Interface replacements in a minibinder against a putative Nocardia endonuclease

The target was a putative restriction endonuclease domain-containing protein from Nocardia cyriacigeorgica, and the starting design was a 66-residue minibinder.

Target sequence: MELACLLRDALKAAGRSDLRVLPAVAVRINTAFRTGVIPDIVVVDTDINQTSFAPENVVLAVEIWSPGNTREERDTKIAGYASARVPYLWVVEMPTGKPVTFSGYAMGEHGYRQEVRAAAGETVKAPAPVPIVVNTAELR

Starting design: GLKYPIPASAITPEEIARLRKFGRFEYDPKKGKYEVRPKDVAHKPESDDEWRDFELLAELLRLFAQ

Structure prediction before any mutation:
């Protein structure tokens, strides 16, 4: 279940049928350097029958980080989202033997601002194109 | 990184060899499926053919996402 279902439910409740939740889409995050990413989950504002998506159509990117990902790999993807000015970024960390954490970012004038951070079963209102509440206890 | 279970009947070894540039494939013989995840990096395909393979990986994962 998890984040994709949460997002779909929130979009439906807000009447935002123009927004679609997709897993594993290819995003052309930097066209000048032919750079692509595959976010774990995205919310897009365009027709979904495409082989890859332009970054200006990505409203929210969700990254789920588990053990085995290096910090450099993570930083490179985040830099791509920031350079493309993707409006919202969520980062969920699932370290082995530690509580799940959620961090919600919104794009500001000088890059991402962390608007919320939650852990250990906390509930927060996430930065998003619609009202949405995230409970970290439900992210397992 | 999310993992995607892909039936071994849905993909050939030749396709796996091409797509391993962009994803990790771990076979589970008990289930007859690959556990597949995209590499958690920004990718720089060097040709139109590699870009198509990158897009095919994403389409494959999306087809078998739940």
């Amino acid at each position: 279940m998890e984040l994709a279902c949460l997002l779909r439910d929130a979009l439906k409740a807000a009447g935002r049928s123009d927004l679609r939740v997709l897993p594993a889409v290819a995003v052309r995050i930097n066209t000048a350097f032919r750079t692509g990413v595959i976010p774990d989950i995205v919310v897009v504002d365009t027709d979904i029958n495409q082989t890859s998506f332009a970054p200006e159509n990505v409203v929210l990117a969700v990254e789920i980080w588990s053990p085995g990902n290096t910090r450099e790999e993570r930083d490179t993807k985040i830099a791509g989202y920031a350079s493309a000015r993707v409006p919202y970024l969520w980062v969920v960390e699932m370290p082995t033997g530690k509580p799940v954490t959620f961090s919600g970012y919104a794009m500001g004038e000088h890059g991402y601002r962390q608007e919320v951070r939650a852990a250990a079963g906390e509930t927060v209102k996430a930065p998003a194109p619609v009202p949405i509440v995230v409970n970290t206890a439900e992210l397992r | 990184g999310l993992k995607y279970p892909i039936p071994a009947s849905a993909i050939t070894p030749e396709e796996i060899a091409r797509l391993r540039k962009f994803g990790r494939f771990e076979y589970d013989p008990k289930k007859g499926k690959y556990e597949v995840r995209p590499k958690d990096v920004a990718h720089k395909p060097e040709s139109d053919d590699e870009w198509r393979d990158f897009e095919l990986l994403a389409e494959l994962l999306r087809l078998f996402a739940q």

The binder's second helix lay across the target, with Trp51, Phe54, Ala58 and Leu61 facing two target stretches, Ala24 to Arg28 and Arg34 to Ile38. The binder's N-terminus met target Asp40 and Ile64, and the loop before that helix reached target Gly36, Glu73 and Lys77. All structures were modeled, so every effect on binding is a prediction. Each mutant was built on and compared with the baseline, the best design up to that point, and replacements always refer to binder residues.

The mutant Ala58→Glu + Ala65→Leu ranked far worse than the starting design. The model could not place it reliably. Ala58 had nestled against target Val25, Ala26 and Ile38, and Ala65 against target Pro23. A charged glutamate probably suited that close, nonpolar site poorly, although the leucine may have contributed.

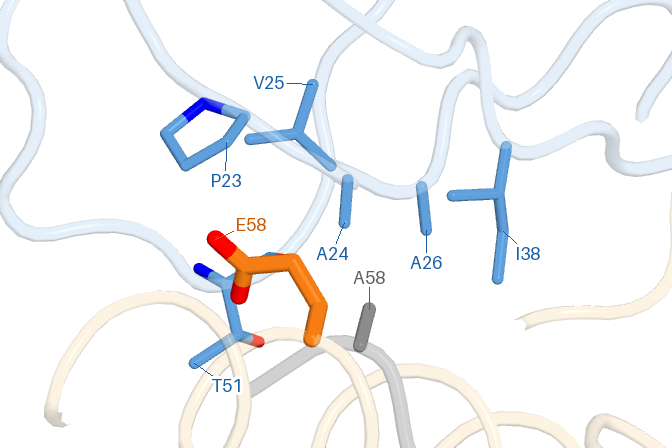
Ala58→Glu, with the old side chain in gray, the new one in orange, and target residues including Val25, Ala26 and Ile38 in blue. In every panel, a dashed line is a polar contact in that particular model; some don't hold up in repeat predictions, and the text doesn't count them.

Ser47→Ile + Phe54→Tyr + Glu59→Gln + Arg62→Leu was predicted to be very damaging, and no dependable bound structure emerged. Phe54 had covered target Ala26, Gly36, Val37 and Ile38, a patch where a tyrosine hydroxyl might lack a partner. The other three residues had touched target Arg34, Thr51 and Pro23, respectively, so the cause remained open.

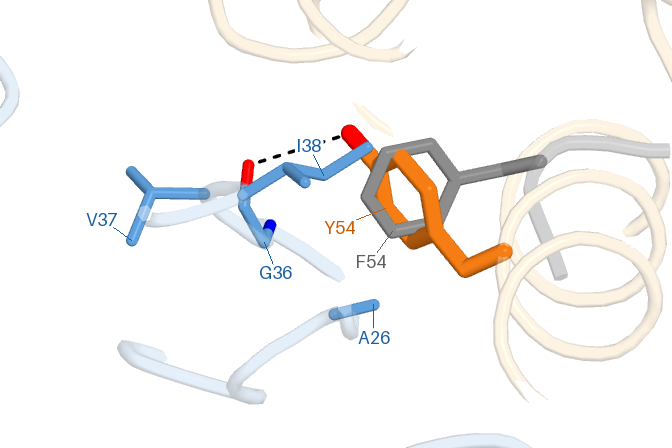
Phe54→Tyr beside target Ala26, Gly36, Val37 and Ile38.

Gly1→Ser + Lys44→Arg ranked better and became the baseline. Like the glycine, Ser1 formed a main-chain hydrogen bond with target Ile64, but it exchanged a backbone bond to target Asp40 for bonds to Ser66 and Asn69. Arg44 rested on target Phe33 and Thr35, which the lysine had only grazed, perhaps helped by its broad guanidinium group. Binder Arg62 also gained contact with target Leu22. Either replacement could have supplied the benefit.

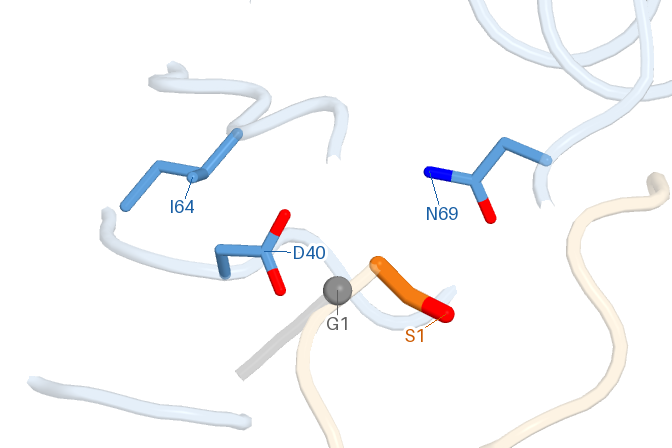
Gly1→Ser near target Asp40, Ile64 and Asn69.

Asp48→Gln + Glu55→Lys was predicted to weaken binding greatly. Neutral Gln48 gave up the salt bridge to target Arg34. Lys55 still lay against target Thr51 and Ser52 but lost the glutamate's hydrogen bonds to both, plausibly because lysine cannot accept a bond from a hydroxyl group.

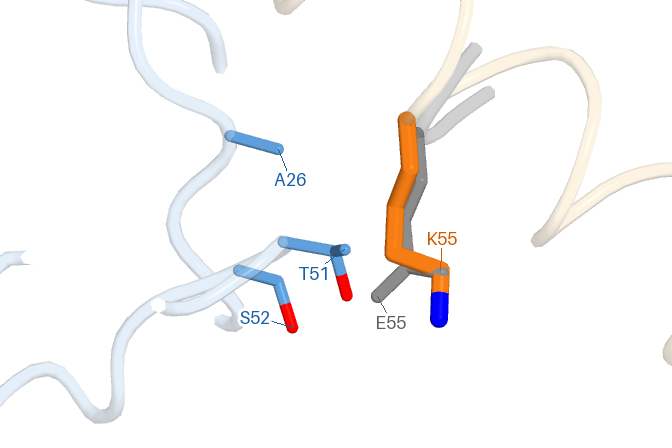
Glu55→Lys beside target Ala26, Thr51 and Ser52.

With Glu59→Thr + Gln66→Asn, the design was more likely to bind, by the model, and both replacements were carried forward. Thr59 lost the glutamate's contact with target Thr51, while Asn66, like the glutamine, only brushed target Met1. These contacts did not explain the gain, although farther away binder Asp40 settled against target Asn69 and binder Ala42 against target Thr76.

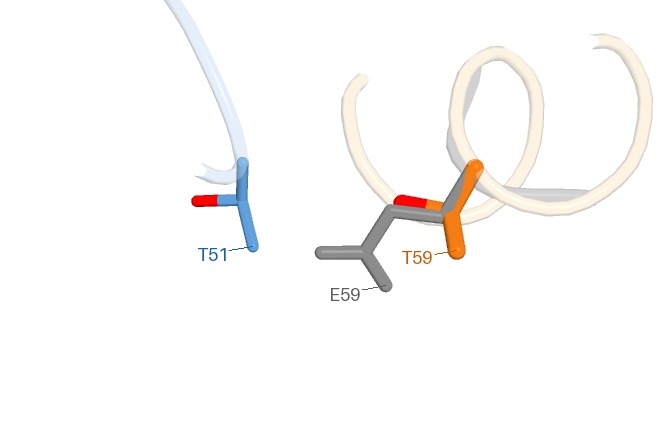
Glu59→Thr beside target Thr51.

Phe54→Val + Ala65→Glu ranked far below this baseline. Of the patch that the phenylalanine had covered, valine reached only target Ile38, whereas Glu65 kept the alanine's contact with target Pro23. Binder Trp51 and Leu57 picked up contacts nearby, but binder Tyr4 left target Ala24. The loss of the large ring seemed the likelier cause.

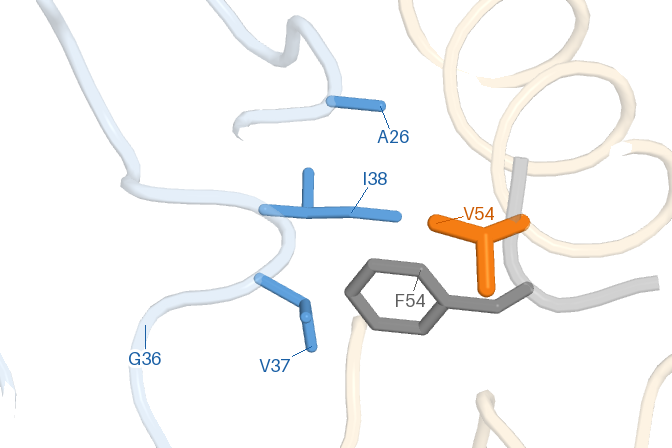
Phe54→Val beside target Ala26, Gly36, Val37 and Ile38.

The model judged Ser47→Tyr + Glu55→His to be very harmful. Position 47 stayed at the fringe of target Arg34. His55 kept a hydrogen bond to target Ser52 but lost Thr51 altogether, and binder Ala42 came away from target Thr76. As with lysine, the result suggested that glutamate was better able to engage both hydroxyl-bearing residues.

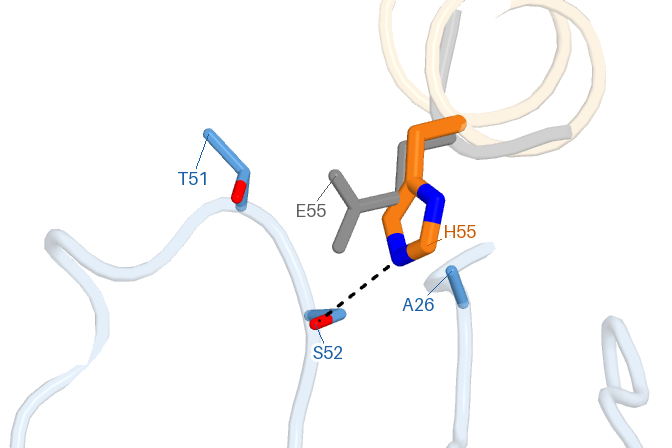
Glu55→His beside target Ala26, Thr51 and Ser52.

Leu2→Met + Asp48→Glu ranked worse. Met2 preserved the leucine's contacts with target Met1, Asp40 and Ile64 and added a main-chain bond to Ile64. The longer Glu48 paired with target Arg28 instead of Arg34. Binder Ser1 and Arg37 gained hydrogen bonds, but binder Asp40 and Ala42 lost theirs to target Asn69 and Thr76. Keeping the charge at position 48 thus did not keep the partner, which may have mattered.

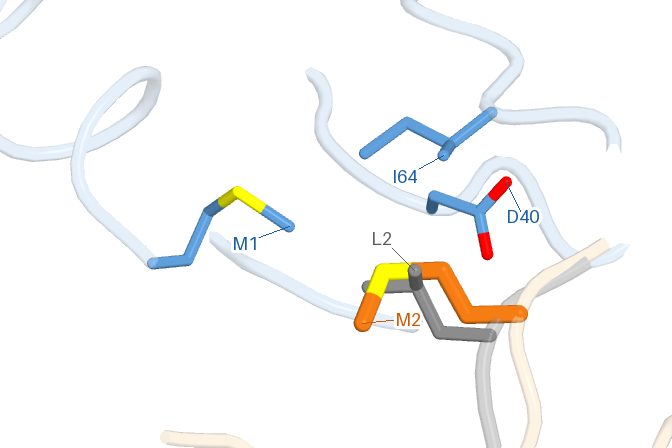
Leu2→Met beside target Met1, Asp40 and Ile64.

Ser1→Asp + Arg24→Gln + Glu46→Phe + Ala65→Gln was far less likely to bind, by the model, which found no convincing placement. Ser1 had bonded through its backbone to target Ile64 and Ser66, and an aspartate there might have been repelled by nearby target Asp40. Arg24 had made no lasting contact, but Glu46 had held target Arg34 by a backbone bond and Ala65 had touched target Pro23.

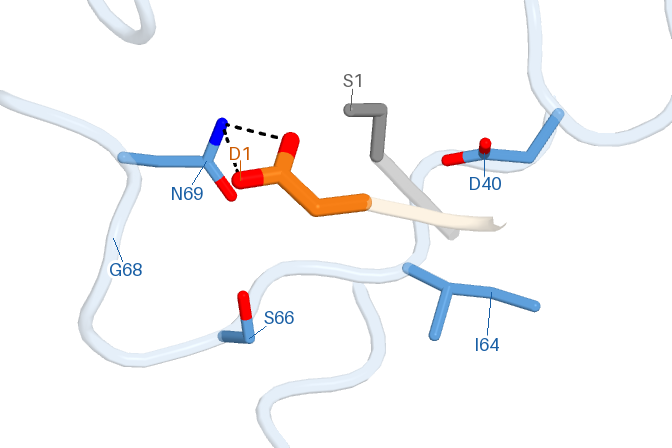
Ser1→Asp near target Asp40, Ile64, Ser66 and Asn69.

Tyr4→Asn + His43→Ser + Ser47→Tyr + Phe54→Ile also ranked far worse, with its position on the target unresolved. Tyr4 had touched target Ala24 and hydrogen-bonded to target Asp40, while His43 had paired its main chain with target Gly36. Isoleucine kept position 54 hydrophobic but, like valine, probably could not cover the same surface as a flat ring.

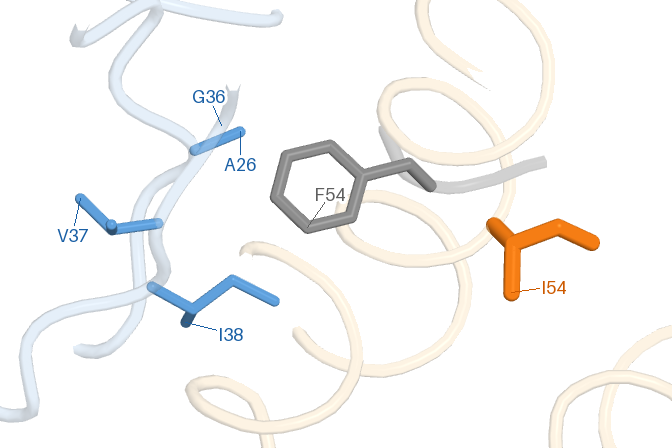
Phe54→Ile, overlaid on the baseline pose, beside target Ala26, Gly36, Val37 and Ile38.

Ala58→Lys + Arg62→Leu was predicted to weaken binding severely, and no reliable complex was obtained. Lysine, like glutamate earlier, put a long charged chain where a methyl group had met target Val25, Ala26 and Ile38, suggesting a problem with either sign of charge. Arg62 had lain along target Leu22 and Pro23 and donated a hydrogen bond to the backbone of target Ile48, which a leucine side chain cannot do.

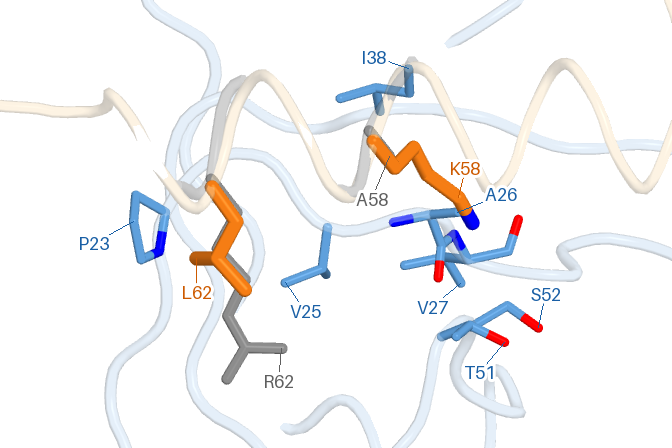
Ala58→Lys + Arg62→Leu, overlaid on the baseline pose, near target Pro23, Val25, Ala26 and Ile38.

For Pro38→Phe + Arg44→Pro + Phe54→Tyr + Ala65→Gly, the prediction was severe damage and an uncertain binding mode. Pro38 had only skimmed target Ile38, Arg44 had touched target Phe33, and Ala65 target Pro23. Tyrosine at position 54 again accompanied a large decline, but moving prolines and adding a glycine could also have disturbed the binder's backbone.

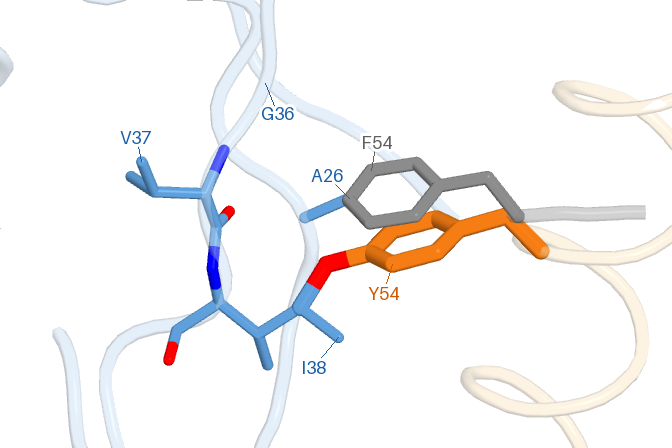
Phe54→Tyr near target Ala26, Gly36, Val37 and Ile38.

Tyr4→Asn + Glu46→Met + Glu55→Ser + Arg62→Tyr ranked much worse and could not be positioned with confidence. The original residues had hydrogen-bonded to target Asp40, Arg34, the Thr51 and Ser52 pair, and Ile48, respectively. Serine was probably too short to replace the glutamate, and tyrosine lacked arginine's flexible reach, but the effects could not be separated.

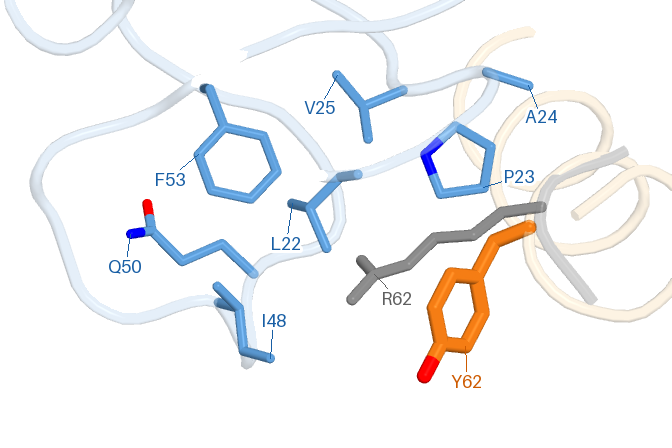
Arg62→Tyr, overlaid on the baseline pose, near target Leu22, Pro23 and Ile48.

Asp40→Asn + Glu46→Pro + Ala58→Pro + Asn66→Arg was predicted to be very harmful. Asn40 removed a close approach to the like charge of target Glu63, but also gave up the salt bridge to target Lys77 and the hydrogen bond to target Asn69. Pro46 lost the backbone bond to target Arg34, and Arg66 made no lasting contact. Pro58 kept the alanine's contacts and added target Ala24, although proline may have strained the helix.

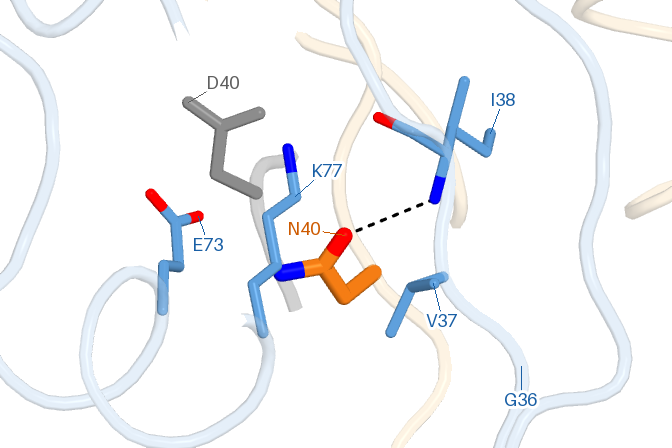
Asp40→Asn, with the old binder overlaid on the new pose, near target Val37, Glu73 and Lys77.

By the model, Arg37→His + Phe54→Ser was much less likely to bind, and its placement was unreliable. Arg37 had hydrogen-bonded to target Ser66, which the shorter histidine might not reach. Small, polar serine presumably left the nonpolar patch beneath Phe54 largely uncovered.

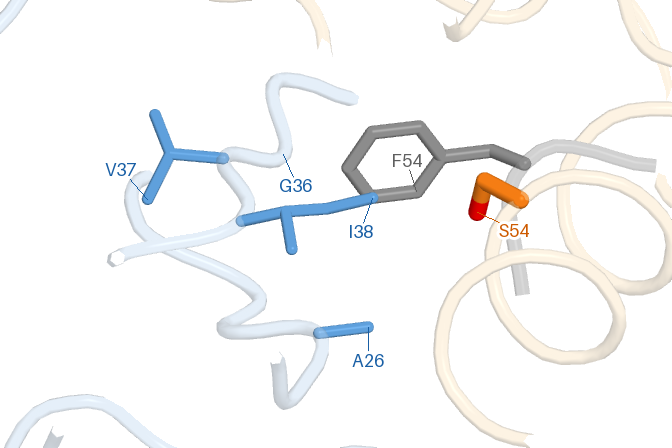
Phe54→Ser beside target Ala26, Gly36, Val37 and Ile38.

Ser1→Phe + Arg37→His + Ala42→Tyr + Ser47→Gln ranked far worse. Phe1 abandoned the bonds to target Ile64 and Ser66 and lay on target Met94, while binder Lys3 took over from Leu2 at target Asp40 and Ile64. His37 and Gln47 made no lasting contacts. Tyr42 lost the alanine's hold on target Thr76 and only brushed Arg34 and Thr35. The two aromatic rings may have been too bulky for their sites.

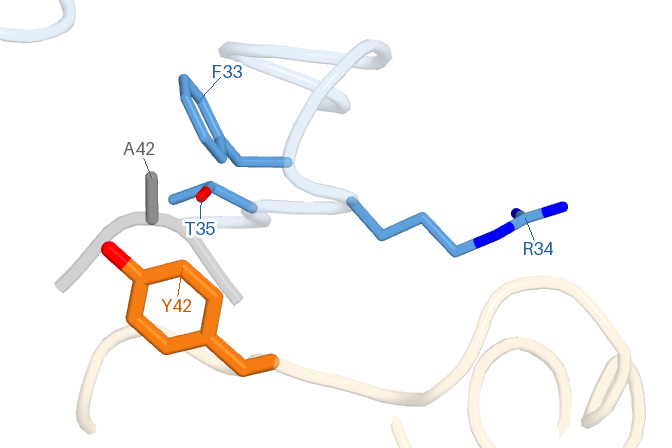
Ala42→Tyr, with the old binder overlaid on the new pose, near target Phe33, Arg34 and Thr35.

Asp40→Ser + Phe54→Gln was predicted to be highly damaging, leaving no trustworthy model of the complex. Serine, like asparagine, lacked the charge to pair with target Lys77, and glutamine put a polar amide where the phenyl ring had covered target Ala26 and Ile38. Either loss might have sufficed.

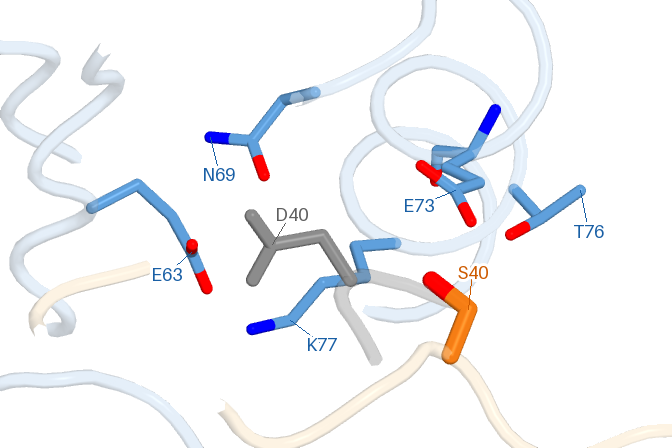
Asp40→Ser, overlaid on the baseline pose, near target Glu63, Asn69 and Lys77.

Ile11→Val + Lys39→Phe + Val41→Arg + Ala42→Val was predicted to strengthen binding and became the baseline. Positions 11 and 39 had no lasting target contact before or after. Arg41 kept the valine's contact with target Glu73 and added a salt bridge to it. Val42 lost the alanine's backbone bond to target Thr76 but fitted against Val37, Thr76 and Lys77, apparently filling a space that tyrosine had not. These two replacements offered the likeliest explanation, although neither was tested alone.

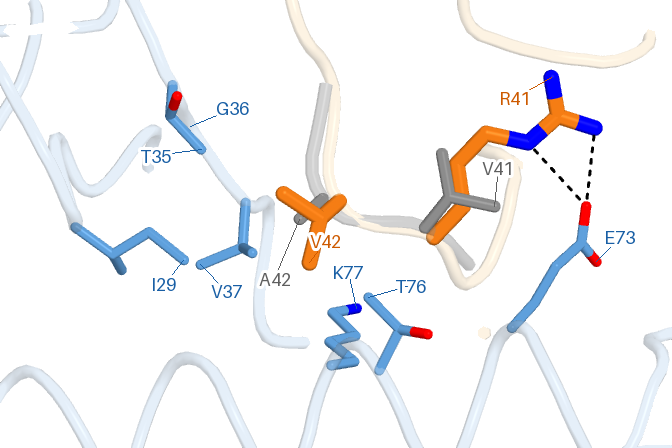
Val41→Arg + Ala42→Val near target Val37, Glu73, Thr76 and Lys77.

Leu2→Phe + Arg37→Phe + Pro45→Arg + Trp51→Tyr ranked far worse than that baseline. Phe2 touched target Ile64 but lost target Asp40, and Phe37 lost the bond to target Ser66. Tyr51 only grazed the target, whereas tryptophan had spread over Arg28, Arg34, Thr35 and Gly36. Arg45 made additional hydrogen bonds to target Arg34, but these apparently did not offset the losses.

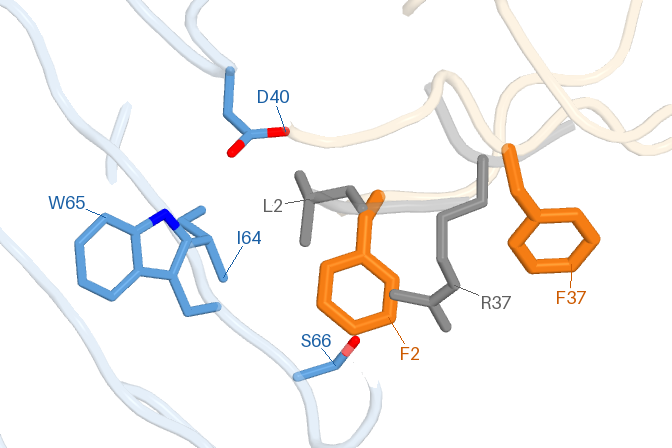
Leu2→Phe + Arg37→Phe near target Asp40, Ile64, Trp65 and Ser66.

The best design therefore carried Gly1→Ser + Ile11→Val + Lys39→Phe + Val41→Arg + Ala42→Val + Lys44→Arg + Glu59→Thr + Gln66→Asn. It ranked far better than the starting design, and its interface was predicted with confidence.

Final design: SLKYPIPASAVTPEEIARLRKFGRFEYDPKKGKYEVRPFDRVHRPESDDEWRDFELLATLLRLFAN

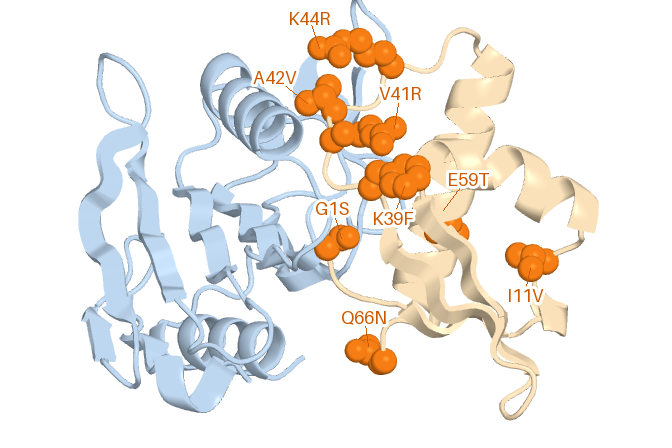
The final complex, with the target in pale blue, the binder in pale orange, and side chains that differ from the start as orange spheres.

Because replacements always came in groups, the preference at any one position remained an inference. The predictions favored keeping the central face of the binder's helix: Trp51 over target Arg28 and Arg34 to Gly36, Phe54 on the patch around target Ala26 and Ile38, and a small Ala58 and nonpolar Leu61 alongside. Around it they favored Asp48 for target Arg34, Glu55 for target Thr51 and Ser52, and Arg62 and Ala65 near target Pro23.

Beyond the helix, the predictions favored a small, neutral residue 1, with Leu2 and Tyr4 near target Asp40 and Arg37 reaching target Ser66. In the loop, they favored binder Asp40 and Arg41 opposite the complementary charges of target Lys77 and Glu73, a compact hydrophobic Val42, and an intact main-chain bond from His43 to target Gly36. They disfavored mutants with smaller or more polar residues at position 54, charge or proline at 58, aromatic bulk at 1 or 42, or loss of the carboxylates at 40, 48 and 55.